A binder at this site on the Paenibacillus FeS cluster biogenesis domain-containing protein had to cover a greasy helix and neighbouring aromatic rings while accommodating glutamates, side-chain amides and a glycine-rich loop. Burying nonpolar surface is generally favourable, but polar groups stripped of water need new partners.

Target sequence: MVIQVTETAKKHIESLAGSESAIIRLAYDSEGCGCGVNGLPALWIVSAKEADDVEIQSHHLHFIIHRLQAVFFEEQLYLDSEKNYPSFRLSGDGQLYGQNIRLVDKR

Starting nanobody: QLQLVESGGGLVQAGGSMRLSCAASGTVPFNIMGWHRQAPGKQRELVAKISSGSTYYDDSVKGRFTISRDNTKNTVYLQMNSLKVEDTAVYYCAAASFAGGMTAYWGQGTQVTVSS

Predicted structure:
């Protein structure tokens, strides 16, 4: 998996995280059973990579995803944000995964 | 409640072939579908996934496995060729729809056993 981050999104993430080396988890924030899980893409600042996390390649920052959630996303992702505030948009080559995504500090 | 149902698993000799199917019980259009597997004593791992314009394969199956889908039947397939004993696992179907949010589904799994 690869994520391309716009300069605008990078600046907002670094400002909110307080670091250029922050670890960002792309998560599927859901509740429910395995027969149908309803949720939204989420961006979490985390303290450390965990055993079930796998890397998402990026030019900027450090992105990870849970190995069991990777199947729900395309291999090429794009992360952008609003110019004046940290509201994020996640897309792929063929679809929009979400907009108005907030970055949540889970450290 | 929509369900994913795997079929086509069973026993096969090394070097053989097998085709798995995963059908949805409803009419929800899926944006992405895929397969995981869990071998004895190992963690569940992604095998392959397919979207409207691209496919992905784990390096351990690339060139041997082919994922495909039939949108008219809301079904994903995994064609497994040149099977190895190491391919022995429970295979799980997964799918996601992005209409009105993101909804993810998992199947119950089907056993594939490759004997030497």

All outcomes here, like the structures behind them, were computational estimates rather than measurements. Numbering runs sequentially along each chain, not by an antibody scheme. Every change was made in the nanobody and judged against the template, meaning the best design up to that point.

## Step 1: positions 29, 98 and 102

Together, p.Pro29Ser, p.Phe98Tyr and p.Met102Ile were predicted to be neutral, so the starting design remained the template. Position 29 in CDR1 made no lasting contact either way. In CDR3, Tyr98 still lay against target Gln95 and Tyr97 and added a hydrogen bond to the Phe72 backbone. Ile102 kept the main-chain bonds to target Tyr28 and Gly39 but traded Pro41 and Phe72 for Tyr97, while binder Ala104 lost its bond to Tyr28. Gains and losses may have cancelled.

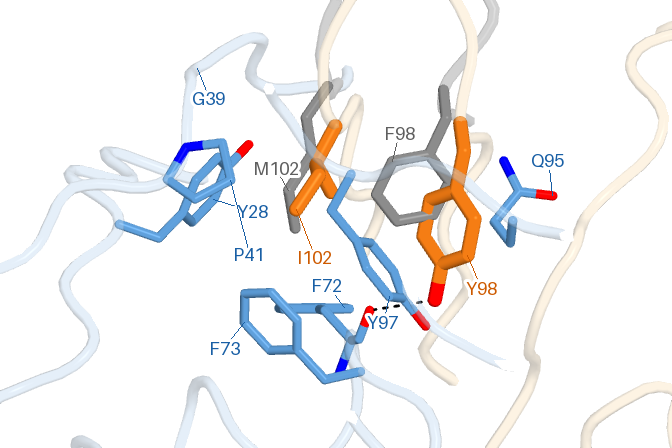
Shown are p.Met102Ile and p.Phe98Tyr, old side chains gray and new ones orange, with target residues including Tyr28, Phe72 and Tyr97 in blue. Throughout, dashed lines are the polar contacts of just the one model drawn; some don't hold up in repeat predictions, and the text doesn't count them.

## Step 2: position 49

Predicted affinity fell with p.Lys49His. This CDR2 lysine had formed a salt bridge with target Glu75 and hydrogen bonds to the backbone of Ala70 and Phe73. The variant could not be placed reliably, but histidine, shorter and mostly uncharged, probably could not do both jobs.

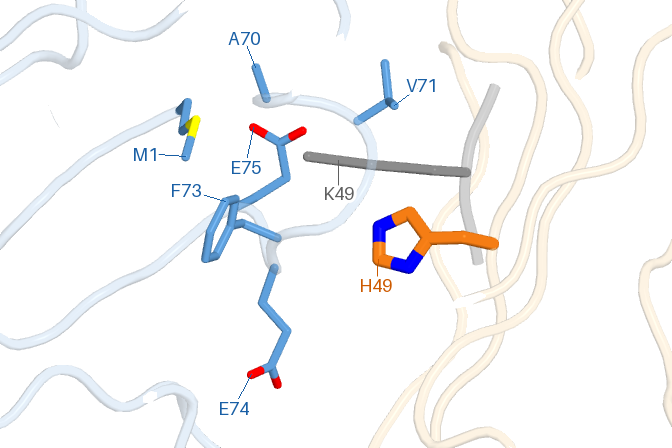
The p.Lys49His change near target Ala70, Phe73 and Glu75.

## Step 3: positions 34, 95 and 104

Combining p.Gly34Asp, p.Ala95Val and p.Ala104Ser gave a large predicted loss. Binder Gly34 and Ala95 had only grazed target Val71 and Phe72, respectively, while binder Ala104 had rested on Tyr28 and Phe72. No dependable pose emerged. Added charge, bulk or polarity beside this hydrophobic patch could each have been responsible.

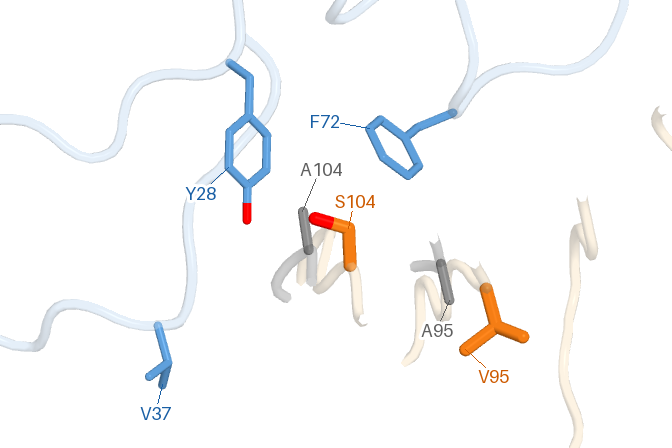
The p.Ala104Ser and p.Ala95Val changes with target Tyr28, Val37 and Phe72.

## Step 4: position 103

With p.Thr103Gln, predicted affinity was about level, and the template stayed. The CDR3 threonine had touched target Val37 and hydrogen-bonded to Asn38, whereas glutamine merely brushed those residues and Tyr28. The threonine's contacts therefore seemed dispensable in this background.

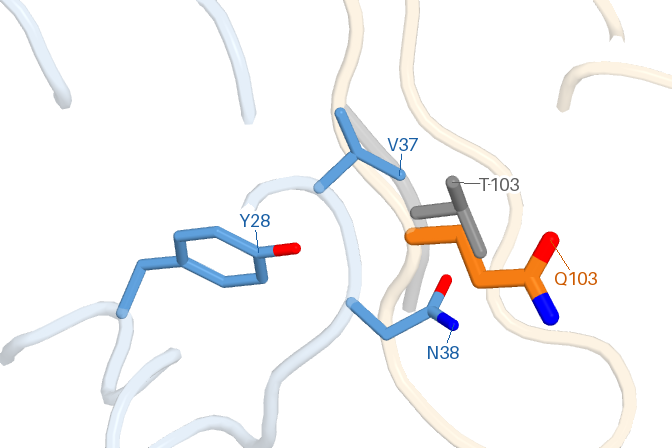
The p.Thr103Gln change beside target Tyr28, Val37 and Asn38.

## Step 5: position 29

The change p.Pro29Arg made little difference in silico and was not kept. Neither residue held a steady contact, which probably explains why such different side chains were tolerated. Elsewhere, binder Ala104 lost its bond to target Tyr28 and binder Tyr105 left target Cys35, without evident cost.

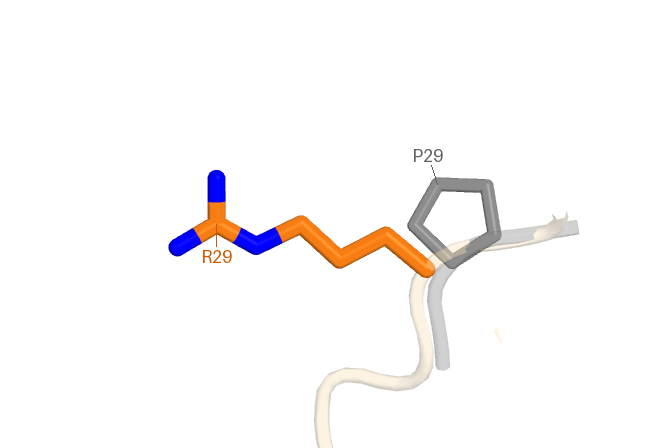
The p.Pro29Arg change, with no target residue near enough to draw.

## Step 6: positions 56, 95 and 102

The variant carrying p.Tyr56Glu, p.Ala95Val and p.Met102Phe underperformed in silico. Tyr56 in CDR2 had leaned on target Glu75, so a glutamate there risked repulsion. Binder Met102 had fitted among target Tyr28, Pro41, Phe72 and Phe73, where a rigid ring might clash. Without a trustworthy pose, neither idea could be checked, nor the valine excluded.

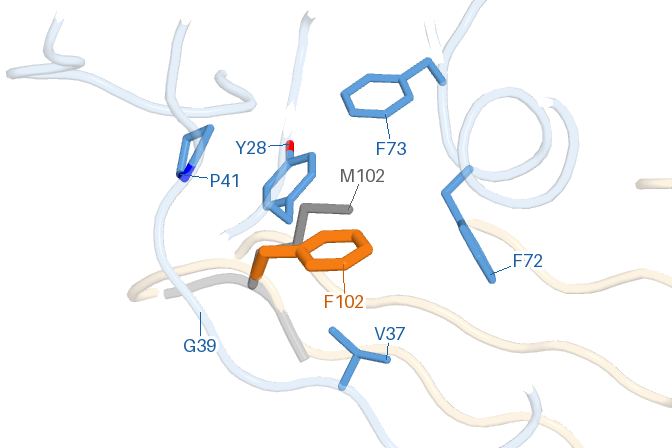
The p.Met102Phe change among target Tyr28, Pro41, Phe72 and Phe73.

## Step 7: positions 95, 96 and 102

Predicted affinity was far lower with p.Ala95Thr, p.Ala96Met and p.Met102Ile, and the binding geometry was uncertain. Binder Ala96 had sat directly against target Phe72, perhaps leaving no room for methionine. Ile102 had been tolerated in step 1, which cast suspicion on the alanine replacements without isolating either.

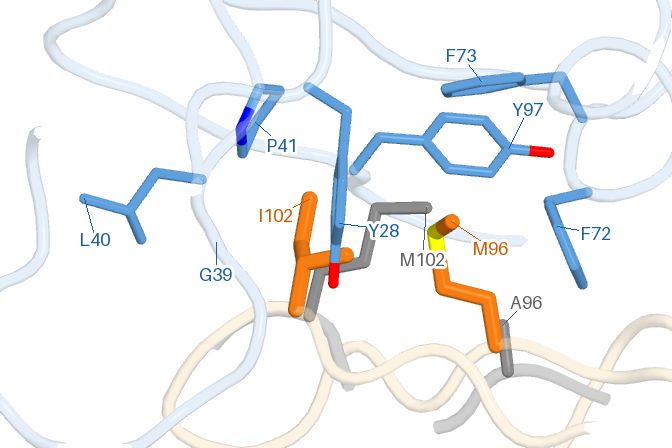
The p.Met102Ile and p.Ala96Met changes near target Tyr28, Phe72 and Phe73.

## Step 8: position 34

On its own, p.Gly34Asn was predicted to be beneficial and entered the template. Where the CDR1 glycine had scarcely reached target Val71, asparagine hydrogen-bonded to its backbone, plausibly satisfying a polar group without introducing charge. Binder Phe98 also gained contact with target Tyr28 and Phe72, and binder Ile32 with Glu74, although framework contacts with target Asp52 and Leu68 disappeared. The benefit may have come partly from this wider resettling.

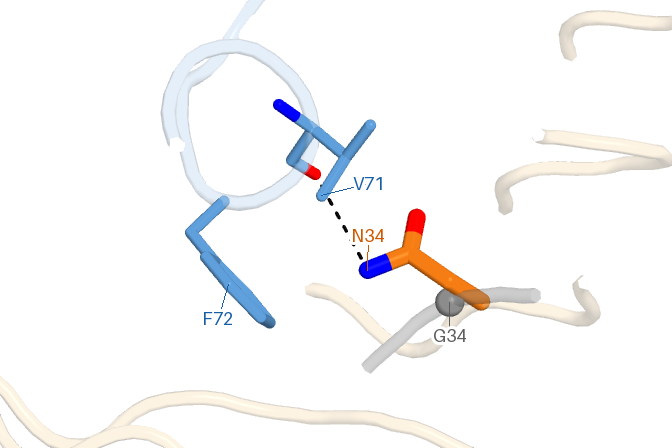
The p.Gly34Asn change beside target Val71 and Phe72.

## Step 9: position 31

Predicted affinity rose with p.Asn31Leu, which was carried forward alongside Asn34. The asparagine at 31 in CDR1 had hydrogen-bonded to target Gln95. Leucine gave up that bond but lay across Glu74, Gly94 and Gln95. Even polar residues offer carbon surface, and covering it was perhaps worth more than a bond that water could replace.

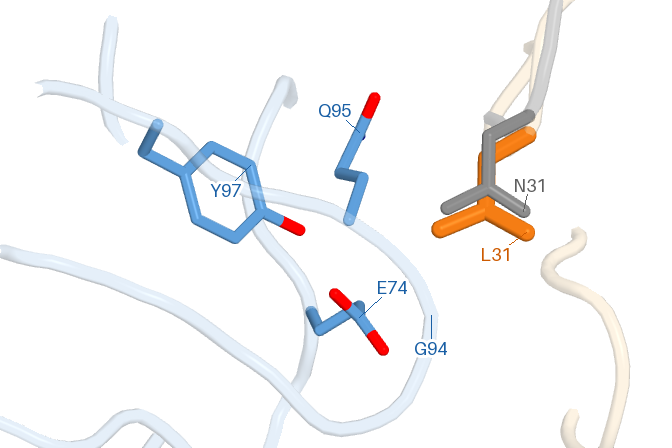
The p.Asn31Leu change with target Glu74, Gly94 and Gln95.

## Step 10: position 98

A large predicted loss followed p.Phe98Ile. In the template, this CDR3 ring nestled among target Tyr28, Phe72, Phe73 and Tyr97. The variant had no convincing pose, suggesting that a smaller, branched hydrophobe could not stand in for a flat ring within that aromatic cluster.

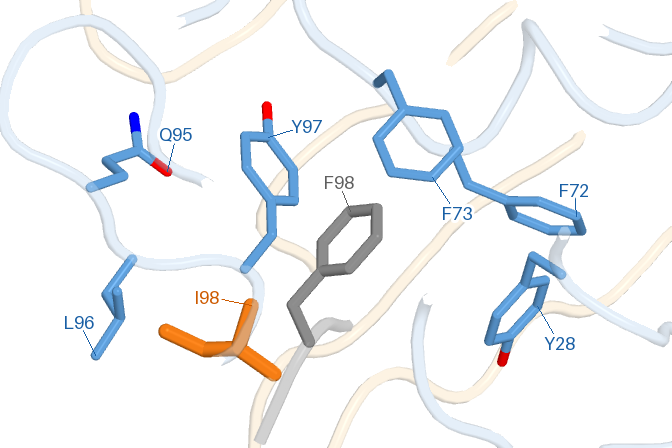
The p.Phe98Ile change among target Tyr28, Phe72, Phe73 and Tyr97.

## Step 11: position 98 again

The p.Phe98Gln variant underperformed badly in silico. Its contacts could not be assigned with confidence, but a flexible polar amide was presumably a poor match for the aromatic surface that phenylalanine had covered.

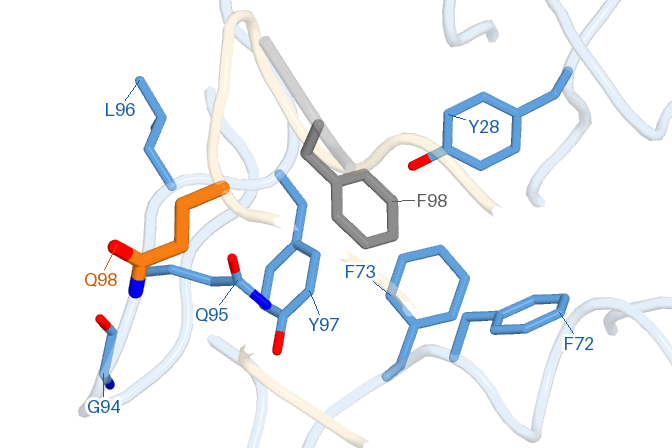
The p.Phe98Gln variant laid onto the earlier design's pose, near target Tyr28, Phe72, Phe73 and Tyr97.

## Step 12: positions 32, 34 and 49

With p.Ile32Leu, p.Asn34Ser and p.Lys49Pro, predicted affinity fell steeply. Binder Ile32 had touched target Phe73 and Glu74, while Asn34 and Lys49 had bonded to the target backbone at Val71 and Phe73. No reliable complex resulted. Proline cannot donate the lysine's bond and might distort its strand, though the three effects were inseparable.

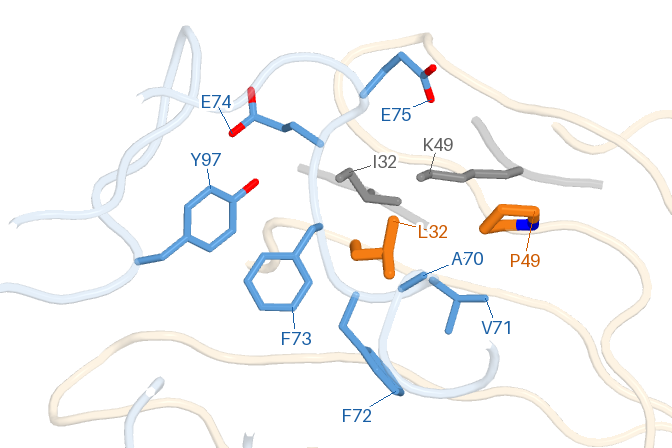
The p.Ile32Leu and p.Lys49Pro changes near target Val71, Phe73 and Glu74.

## Step 13: positions 32, 34 and 98

The set p.Ile32Arg, p.Asn34Gly and p.Phe98Tyr was predicted to be strongly deleterious, and its pose was unresolved. It removed the side chain bonded to target Val71 and put a long, charged residue where isoleucine had met target Phe73. Binder Tyr98 had been tolerated in step 1, but that position's surroundings had since shifted, so it too remained a suspect.

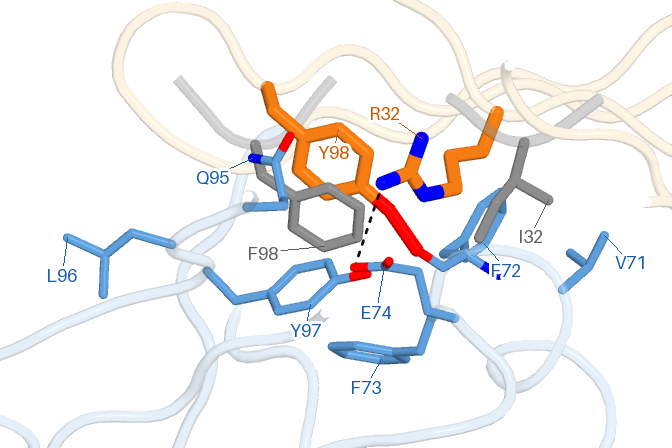
The p.Ile32Arg and p.Phe98Tyr changes with target Phe72, Phe73, Glu74 and Tyr97.

## Step 14: positions 31, 32 and 34

The combination of p.Leu31Ile, p.Ile32Thr and p.Asn34Gly outperformed the template in silico and replaced it. Ile31 retained target Glu74 and Gln95, Thr32 met target Phe72 and Phe73, and Gly34 surrendered the bond to Val71. Meanwhile, binder Lys49 regained its bond to target Ala70 and its contact with Glu75, and binder Arg44 returned to target Leu68. Smaller CDR1 side chains may have allowed better seating, but no single change could be credited.

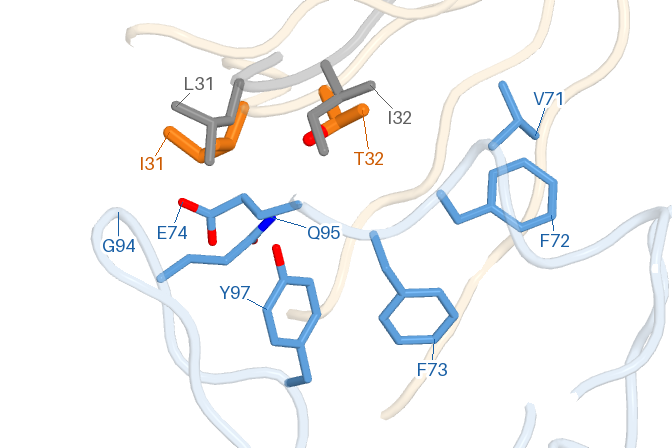
The p.Ile32Thr and p.Leu31Ile changes beside target Phe72, Phe73, Glu74 and Gln95.

## Step 15: position 103

Predicted affinity dropped sharply with p.Thr103Tyr. Tyrosine lay against target Val37 and Asn38 in place of the threonine's hydrogen bond, and binder Phe98 parted from target Tyr28, Phe72 and Phe73. New bonds from binder Thr32 to the target backbone did not compensate. Since glutamine had shed the Asn38 bond harmlessly, the likelier cause was the bulky ring disturbing how CDR3 sat.

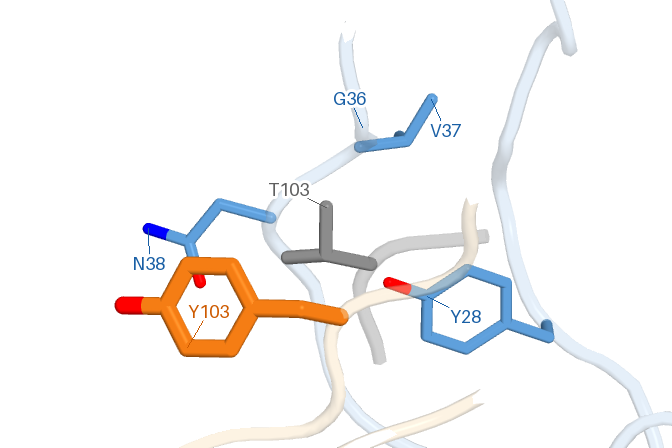
The p.Thr103Tyr change near target Tyr28, Val37 and Asn38.

## Step 16: positions 29, 31 and 103

Introducing p.Pro29Arg, p.Ile31Asn and p.Thr103Val produced a large predicted loss. Arg29 again had no steady partner, Asn31 kept target Gln95 but lost Glu74, and Val103 touched target Asn38 without bonding. Binder Thr32 and Phe98 also slipped from target Phe73 and Tyr28, respectively. The neutral result of step 5 pointed toward position 31, 103 or both.

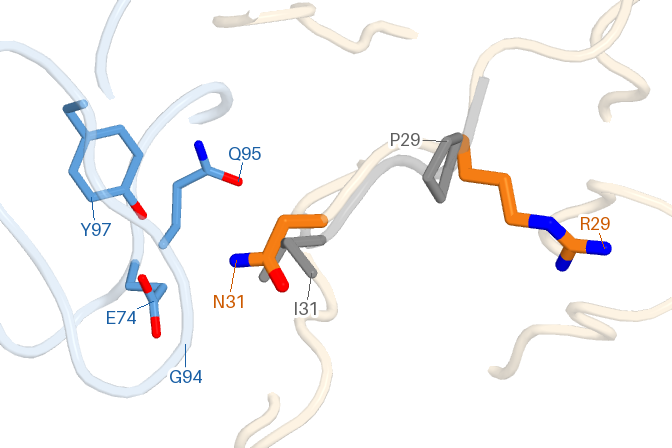
The p.Ile31Asn and p.Pro29Arg changes with target Glu74, Gly94 and Gln95.

## Step 17: position 34

The change p.Gly34Ile left predicted affinity far lower. Isoleucine pressed against target Val71 and some contacts appeared elsewhere, but binder Thr32 lost target Phe73, and framework Gln43 and Arg44 let go of target Arg67. The contacts alone did not explain so large a fall. Because asparagine had been favourable here, branching or lack of polarity may have mattered more than size.

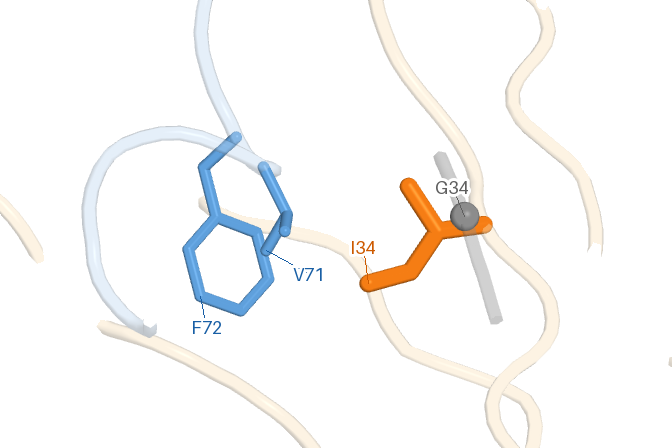
The p.Gly34Ile change beside target Val71 and Phe72.

## What the predictions favoured

The best design came from step 14 and far outperformed the starting nanobody in silico. With position 34 back to glycine, its only net changes were p.Asn31Ile and p.Ile32Thr, and its interface was modelled with confidence.

Final nanobody: QLQLVESGGGLVQAGGSMRLSCAASGTVPFITMGWHRQAPGKQRELVAKISSGSTYYDDSVKGRFTISRDNTKNTVYLQMNSLKVEDTAVYYCAAASFAGGMTAYWGQGTQVTVSS

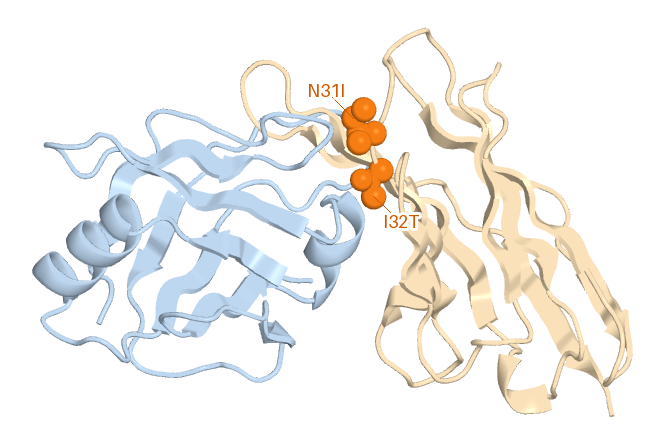
The whole final complex, with the target pale blue, the binder pale orange and the side chains from p.Asn31Ile and p.Ile32Thr as orange spheres.

The predictions favoured a binder that covered the target's aromatic cluster with CDR3. Phenylalanine at 98 was the best-supported requirement, accompanied by flexible Met102 and small alanines at 96 and 104. Framework His36, Leu46 and Trp106 also covered target Val71 and Phe72, though they were never varied. At the polar edge, the models preferred a long, positive lysine at 49 for target Glu75 and the nearby backbone, and an aliphatic residue at 31 across target Glu74 and Gln95. Compact Thr32 paired with Gly34 did best, while Asn34 helped alongside Ile32.

Position 29 appeared permissive, and 103 accepted threonine or glutamine. The predictions argued against isoleucine or glutamine at 98, histidine at 49, tyrosine at 103 and isoleucine at 34. Less certainly, since those changes came in groups, they also argued against enlarging the CDR3 alanines or placing charge beside the target's hydrophobic helix.